The site on the ClpX-type ZB domain-containing protein from Morganellaceae poses a problem of mixed chemistry. Leucines, aromatic rings and glycine backbone lie close to arginine and lysine side chains, so a binder faces surface that prefers burial next to charges that prefer water or a counterion. The candidate here was a helical minibinder of 83 residues. Every structure and effect described below was computed, and none rests on a binding measurement.

Target sequence: MSNSQQVATCCFFCGVKTDALYELKEDGKKKLICLLCAEQQTELFSSDATVGFFGVRKHPRKCYMLLKRAVIKALDSDDEKLQQKAHLILKKMSESSVLVEGLYGSSQREDLKIQLRQQQKLVLIDSDKQVADKVKQENDNYPDIKEWERIYQSYKGKI

Starting binder: MSYKEKVKIYKKRLLKFKKNTDKIKSKEDKKNLFVLLLNQVDLSPRFEKIKEYLKKQLKNSKTIEDVDDVIDLYYDVLDFAEQ

In silico complex, binder last:
Amino acid sequence: MSNSQQVATCCFFCGVKTDALYELKEDGKKKLICLLCAEQQTELFSSDATVGFFGVRKHPRKCYMLLKRAVIKALDSDDEKLQQKAHLILKKMSESSVLVEGLYGSSQREDLKIQLRQQQKLVLIDSDKQVADKVKQENDNYPDIKEWERIYQSYKGKI
Amino acid sequence: MSYKEKVKIYKKRLLKFKKNTDKIKSKEDKKNLFVLLLNQVDLSPRFEKIKEYLKKQLKNSKTIEDVDDVIDLYYDVLDFAEQ
């Protein structure tokens, strides 16, 4: 992956501004997407992963990709309170896979590749280690996990 | 009646439920009414797992806002299933 020197720009799919971009080529056209979206849109990061349901109404993918970044960074911190909050969020997201199982009969990434590309409320709960490591190194000003409830409420109830 | 036709009917019932219960301030009263609504839902055997999940989230609810969040989650699941 050769995206470490790119100028920060908005991910084509989720709109999150990041300098950790993946270049997706479709029919000679280039799309810059963040690594978290690349996990959902491509087969380049194969892993056994569980699909969750993220029921935010306004910009669910952007909201989730911000939350996922906050979780990754909180787990990498030395702050036990932040780590515990991140684990609680991951537990709640993992429990949401029951909704996906009810809808589709499976919550496995391998069974849901098309739906993950098409449905903004379906999300990968986990990330490949290489992707998570790159997310930790993003030069950005994302909201941290302490502010997350306020950010979530901003997206949950609006249109 | 088909699955998708049932989903549309249940979505309409849920919107009417939300309107009719908007002024309820008791968490337990709203939760109990919503459980009664969920018990009448008959879509598929796999959807019974969704109903159990929603009832578990209601059981864990501490505020009326938590109950409203579960009701909104149910709406989103129905909206998703309609597609």
């Amino acid at each position: 992956m050769s995206n470490s020197q790119q100028v920060a720009t908005c991910c084509f799919f989720c709109g999150v501004k990041t300098d950790a971009l993946y270049e997706l080529k479709e029919d000679g056209k280039k799309k810059l997407i963040c690594l978290l979206c690349a996990e959902q849109q491509t087969e380049l990061f194969s892993s056994d992963a569980t699909v969750g349901f993220f029921g935010v109404r306004k910009h669910p993918r952007k909201c989730y990709m911000l939350l996922k970044r906050a979780v990754i960074k909180a787990l990498d911190s030395d702050d036990e309170k932040l780590q515990q909050k991140a684990h609680l969020i991951l537990k709640k997201m993992s429990e949401s896979s029951v909704l996906v199982e009810g809808l589709y009969g499976s919550s496995q990434r391998e069974d849901l590749k098309i739906q993950l590309r098409q449905q903004q409320k379906l999300v990968l709960i986990d990330s490949d280690k290489q992707v998570a490591d790159k997310v930790k190194q993003e030069n950005d000003n994302y909201p941290d996990i302490k502010e997350w409830e306020r950010i979530y409420q901003s997206y949950k109830g609006k249109i | 009646m088909s699955y998708k036709e049932k989903v549309k009917i249940y979505k309409k019932r849920l919107l009417k439920f939300k309107k009719n219960t908007d002024k309820i301030k008791s968490k337990e009263d709203k939760k109990n009414l919503f459980v009664l609504l969920l018990n009448q839902v008959d879509l598929s055997p796999r959807f019974e797992k969704i109903k159990e999940y929603l009832k578990k989230q209601l059981k864990n609810s501490k505020t009326i806002e938590d109950v409203d969040d579960v009701i909104d989650l149910y709406y989103d699941v129905l909206d998703f299933a309609e597609q």

In the starting model, binder helix 3 lay against a target helix, with Y53 on target E95, S96, V98 and L99, I50 on target L99, G102 and L103, and R46 on target G102 and G105. Binder helix 4 gathered L73, V77 and F80 around target F53. Its aspartates formed salt bridges: D69 with target K156, D72 with target R57, and D76 with target R57 and K121. Each step made substitutions in the current lead, meaning the best binder so far, and was judged against it.

The first step was D76W, in helix 4, and predicted affinity fell. The tryptophan still rested against target R57 and K121, but it could not pair with their charges, and it gave up the aspartate's contact with target F53. Binder D72 also lost its backbone hydrogen bond to target R57. A larger nonpolar surface was apparently a poor exchange for a carboxylate beside these basic residues.

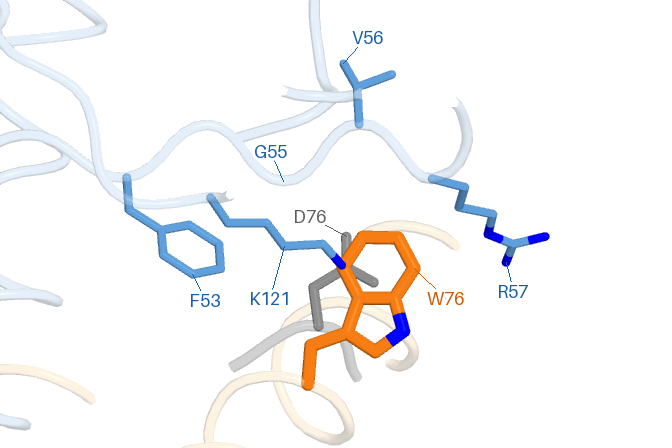
D76W is shown with target F53, G55, R57 and K121, with the old side chain in gray, the new one in orange and target residues in blue. Throughout, dashed lines are the polar contacts of just the one model drawn; only those that persist from model to model count as bonds in the text.

D69Y, earlier in the same helix, left predicted binding about the same. The salt bridge to target K156 gave way to packing of the ring against target Y152 and K156, while binder D72 and Y75 picked up target I159. The gains and losses may have roughly cancelled, and the substitution was not kept.

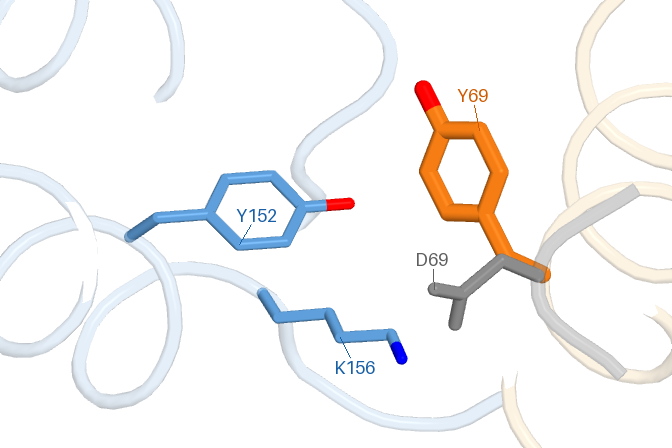
D69Y is shown beside target Y152 and K156.

The next step combined D76W with V77L, and the pair was inferior by the score. Leucine kept the valine's contacts with target F53 and L99 and added L103. The tryptophan, however, now lay against target G55 and I159, and neither it nor binder D72 formed a salt bridge with target R57. Since D76W was already unfavorable alone, lost charge pairing was a likely cause, and the leucine's own effect remained unknown.

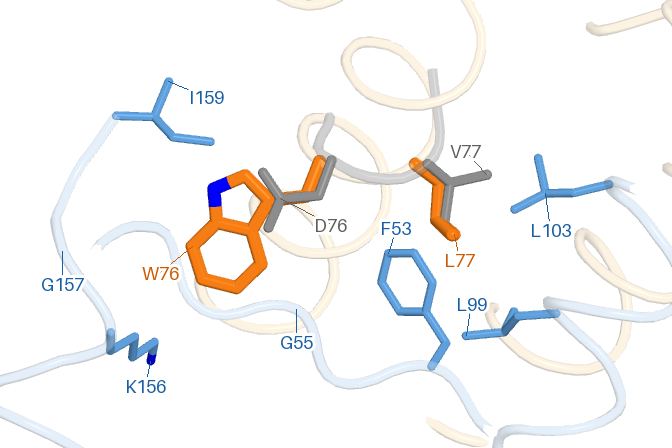
D76W and V77L are shown with target F53, G55, L99, L103 and I159.

I50Q together with D76Y was predicted to weaken binding greatly. The binder could no longer be placed reliably on the target, so there were no new contacts to interpret. A polar amide had replaced a side chain that touched target L99 and L103, and a salt-bridging aspartate had gone as well. Either change could have been costly.

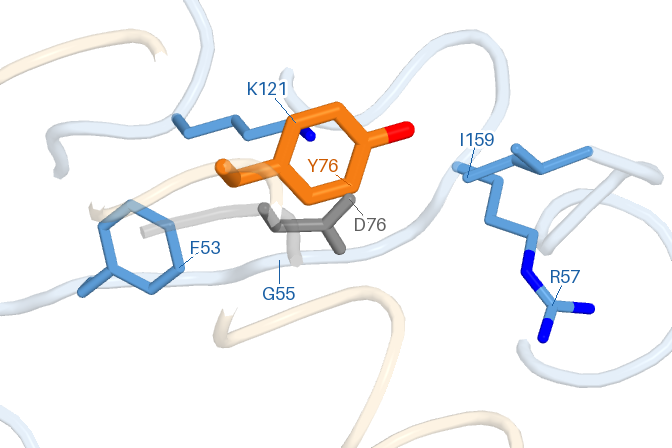
D76Y is shown near target F53, G55, R57, K121 and I159.

With R46M and D76F, predicted affinity fell steeply, and the model settled on no trustworthy arrangement of the complex. Methionine removed the charge from the side chain lying over target G102 and G105, while phenylalanine removed the carboxylate facing target R57 and K121. The two effects could not be separated, although every variant with an aromatic at binder position 76 had lost ground.

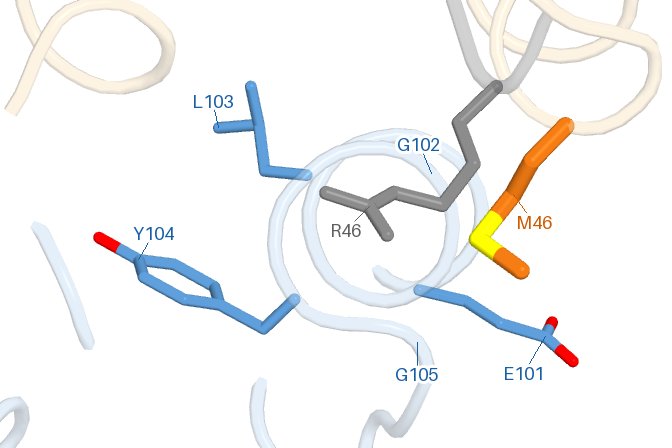
R46M is shown against the target stretch from E101 to G105.

F47R in helix 3, paired with L73F in helix 4, was far inferior by the score. Binder F47 had only grazed target G102, whereas L73 had sat against target F53 and L99. The variant's position was too uncertain to analyse. A ring may have crowded the space that leucine filled, or the new charge may have been unwelcome near the nonpolar patch.

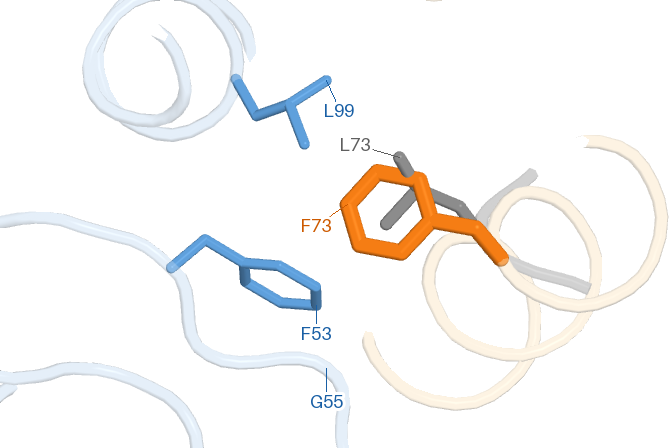
L73F is shown with target F53, G55 and L99.

Binder Y53R, made alone, was predicted to weaken binding by a large margin. The tyrosine had covered target E95, S96, V98 and L99, and no dependable complex emerged without it. Arginine might in principle have paired with target E95, but the result suggested that a broad ring lying on the valine and leucine mattered more than that possibility.

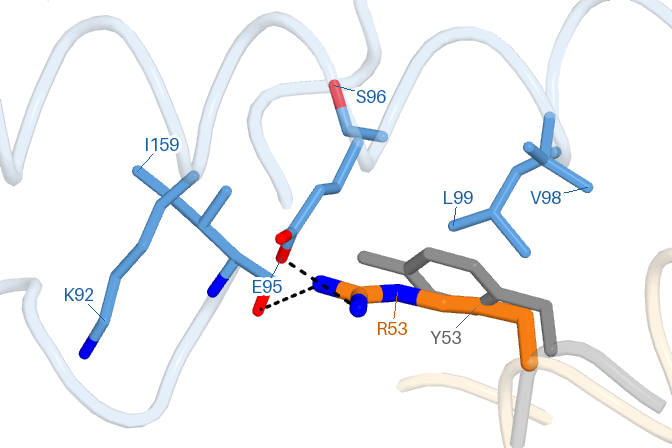
Binder Y53R is shown with target K92, E95, S96, V98 and L99.

I50K came next, and predicted affinity dropped sharply. The isoleucine had fitted against target L99, G102 and L103, where the glycine's lack of a side chain lets another helix approach closely. The lysine variant had no well-defined binding mode, plausibly because burying a charge among these residues would cost hydration and return little.

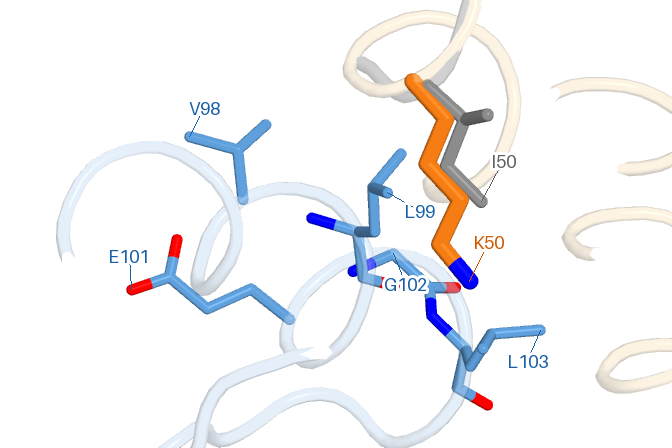
I50K, overlaid on the earlier design's pose, is shown with target V98, L99, E101, G102 and L103.

At the same position, I50Y was far inferior by the score and again left the docking unresolved. Tyrosine is uncharged, so charge could not be the only thing this position was sensitive to. Its long, rigid ring and hydroxyl probably fitted poorly where the compact isoleucine had met the target helix.

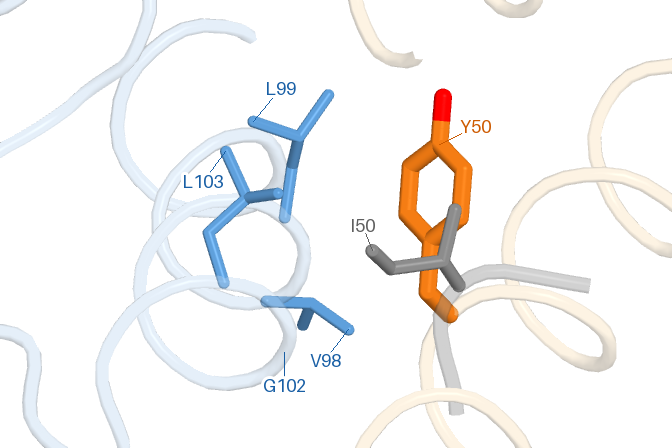
I50Y is shown facing target V98, L99, G102 and L103.

Combining D69A with L73F produced a large fall in predicted affinity, with no credible placement of the binder. Alanine could not form the bridge to target K156, and phenylalanine added bulk beside target F53 and L99. Suspicion fell on L73F because D69Y had shed the same bridge at little cost. That tyrosine had supplied packing which alanine could not, though, so the question stayed open.

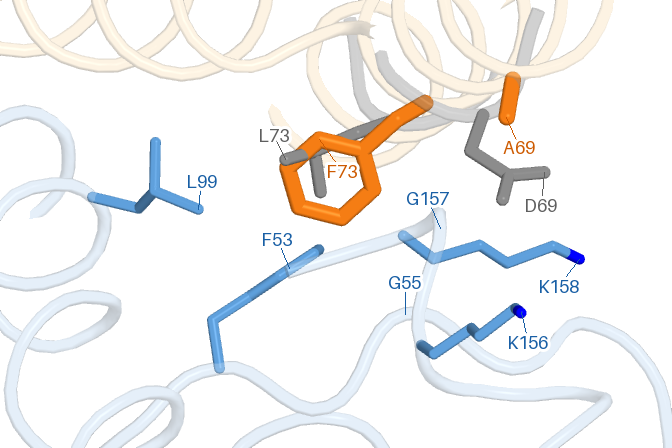
L73F and D69A are shown with target F53, G55, L99 and K156.

The helix 3 pair I50L and Y53K was predicted to weaken binding severely. Both original side chains had touched target L99, and the geometry of their replacements could not be established. Exchanging the tyrosine for a flexible cation echoed Y53R and might have been enough, so the step said little about leucine at position 50. The starting design was still the current lead.

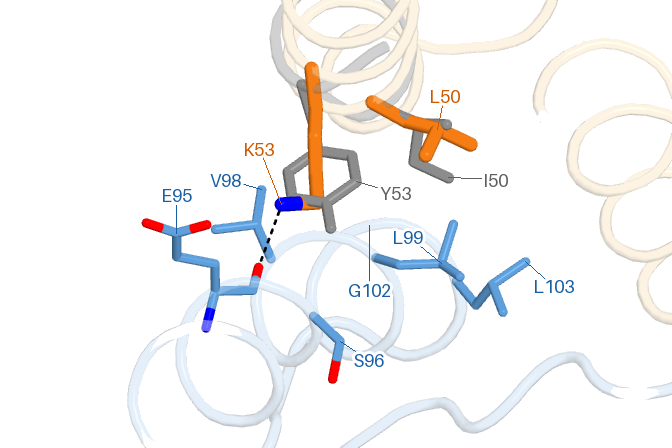
Binder Y53K and I50L are shown with target E95, S96, V98, L99, G102 and L103.

R46G and F47M were then made together, and predicted affinity rose. The glycine only brushed target G102, where arginine had packed on G102 and G105, and the methionine made no consistent contact with the target. At the binder's C-terminus, Q83 gained a hydrogen bond to target Q119. Binder K18 also no longer sat near the like charge of target R57, though that had happened in unfavorable variants too. The local contacts did not explain the gain, and neither substitution could be credited alone. Both were carried forward in the current lead.

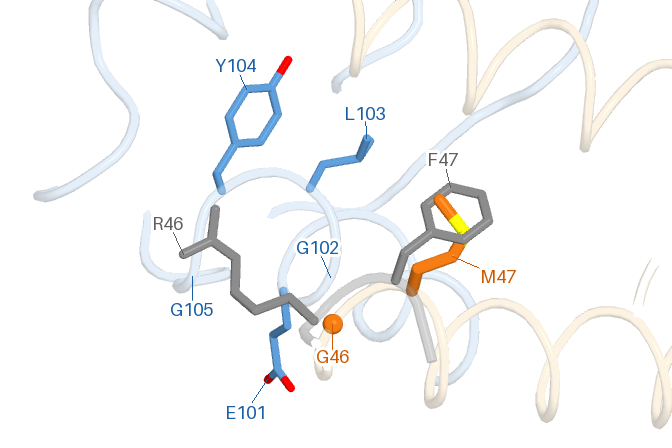
R46G and F47M are shown beside target residues E101 to G105.

On that background, I50V with L73E was far inferior by the score. The shorter valine kept target L99 but lost G102, and the glutamate kept target L99 but lost F53. The hydrogen bonds from binder D72 to target R57 and from binder Q83 to target Q119 also disappeared. Thinner packing and a carboxylate against a leucine were both plausible penalties.

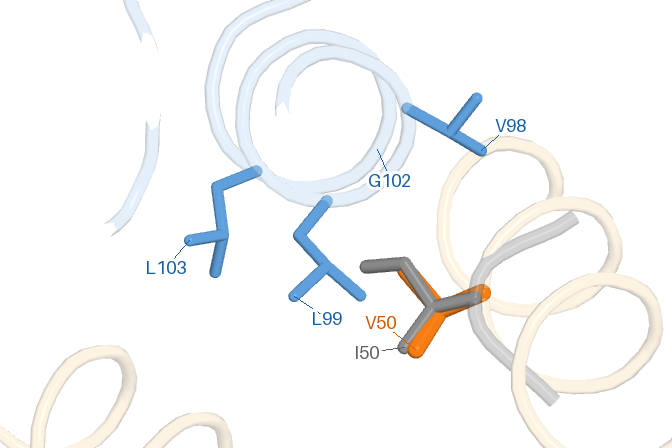
I50V is shown with target V98, L99, G102 and L103.

M47W, a single substitution in helix 3, was predicted to strengthen binding greatly. Where methionine had made no lasting contact, tryptophan lightly touched target G102 and L103, which seemed too little to account for the effect. Elsewhere, however, binder I50 regained target L103, binder V77 regained target F53, and binder F80 regained target Y104, although the salt bridge from binder D76 to target K121 was lost. The indole may have braced the nonpolar interface from its edge. This variant became the current lead.

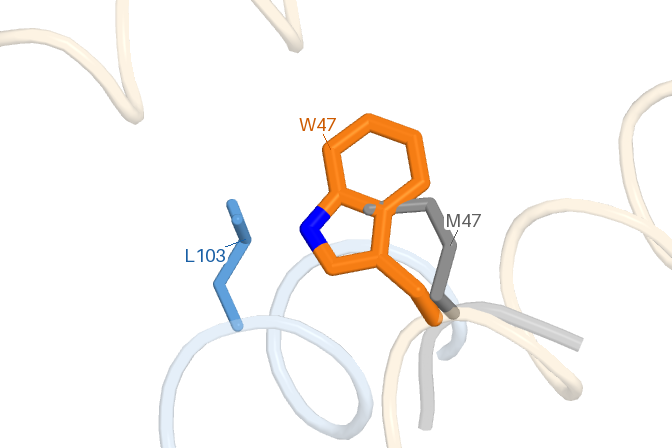
M47W is shown next to target L103.

With V77H in helix 4, predicted affinity fell a long way. The valine had been nestled against target F53, L99 and L103, and the histidine variant could not be docked with any certainty. A larger ring whose nitrogens need hydrogen-bond partners was presumably ill suited to those hydrocarbon surroundings, and the valine stayed.

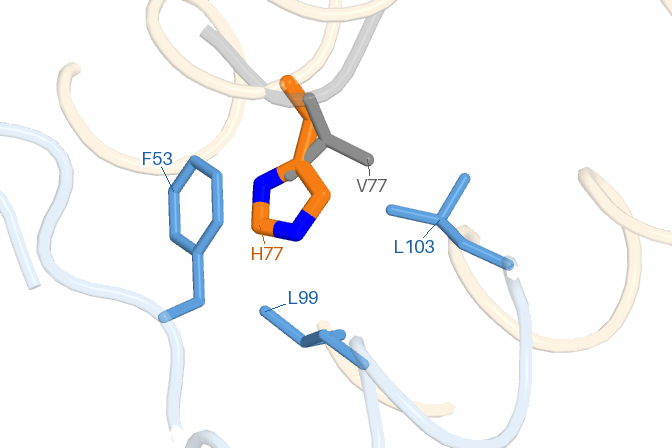
V77H is shown among target F53, L99 and L103.

F80V, one turn further along, was superior by the score. The phenylalanine had reached target F53, L103, Y104, Q119, K121 and L122, and of these the valine kept only F53, Q119 and K121. Binder D76 meanwhile gained packing against target K121. The smaller side chain may have let the helix settle more comfortably, but the shrunken footprint did not itself explain the improvement. The substitution joined the current lead.

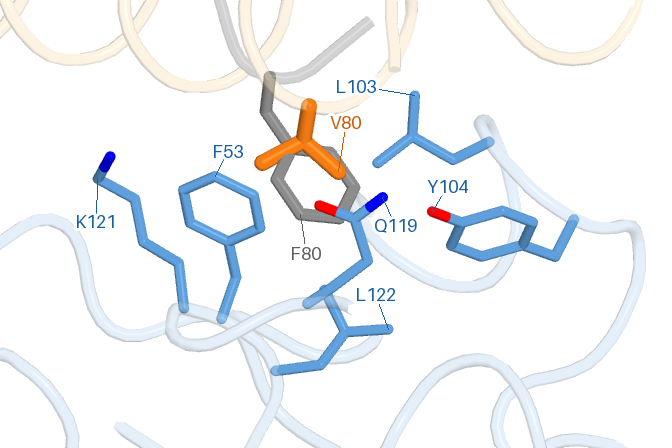
F80V is shown with target F53, L103, Y104, Q119, K121 and L122.

L15F, in helix 1, made no appreciable difference to predicted affinity. The leucine had only glancing contact with target I159, and the phenylalanine held no persistent contact at all, as might be expected of a position outside the main interface. It was not retained.

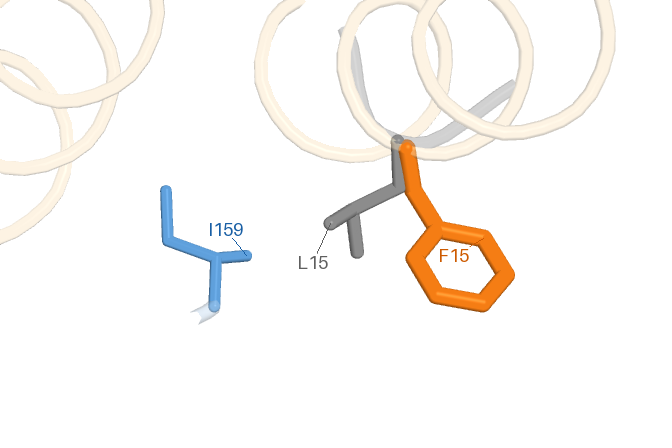
L15F is shown with target I159.

The best design overall carried R46G, F47W (by way of methionine) and F80V. It was far superior to the start by the score, and its interface was modelled with confidence.

Final binder: MSYKEKVKIYKKRLLKFKKNTDKIKSKEDKKNLFVLLLNQVDLSPGWEKIKEYLKKQLKNSKTIEDVDDVIDLYYDVLDVAEQ

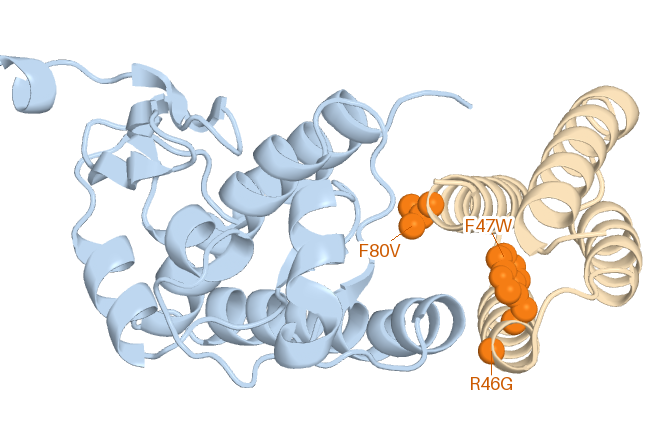
The final complex is shown with the target in pale blue, the binder in pale orange and the side chains that differ from the start as orange spheres.

For this target, the predictions favored a closely fitted nonpolar core over target F53, L99, G102 and L103, supplied by aliphatic side chains at binder I50, L73 and V77. Beside it they favored the ring of binder Y53, lying across target E95, S96, V98 and L99. The clearest things to avoid were lysine or tyrosine at binder position 50, arginine at 53 and histidine at 77. Phenylalanine and glutamate at 73 also looked unfavorable, but were seen only alongside other substitutions.

Around that core, the predictions favored aspartate over an aromatic at binder position 76, paired with target R57, whereas the bridge from binder D69 to target K156 could be traded for tyrosine packing. Binder D72 and Y75 completed the rim against target I159. The gains in predicted affinity came at the margins, from tryptophan rather than methionine at binder position 47, with glycine present at 46, and from valine rather than phenylalanine at 80. The favored course was therefore to preserve the core and the salt bridge to target R57, and to adjust side-chain size at the edges, where a wider footprint was not always an advantage.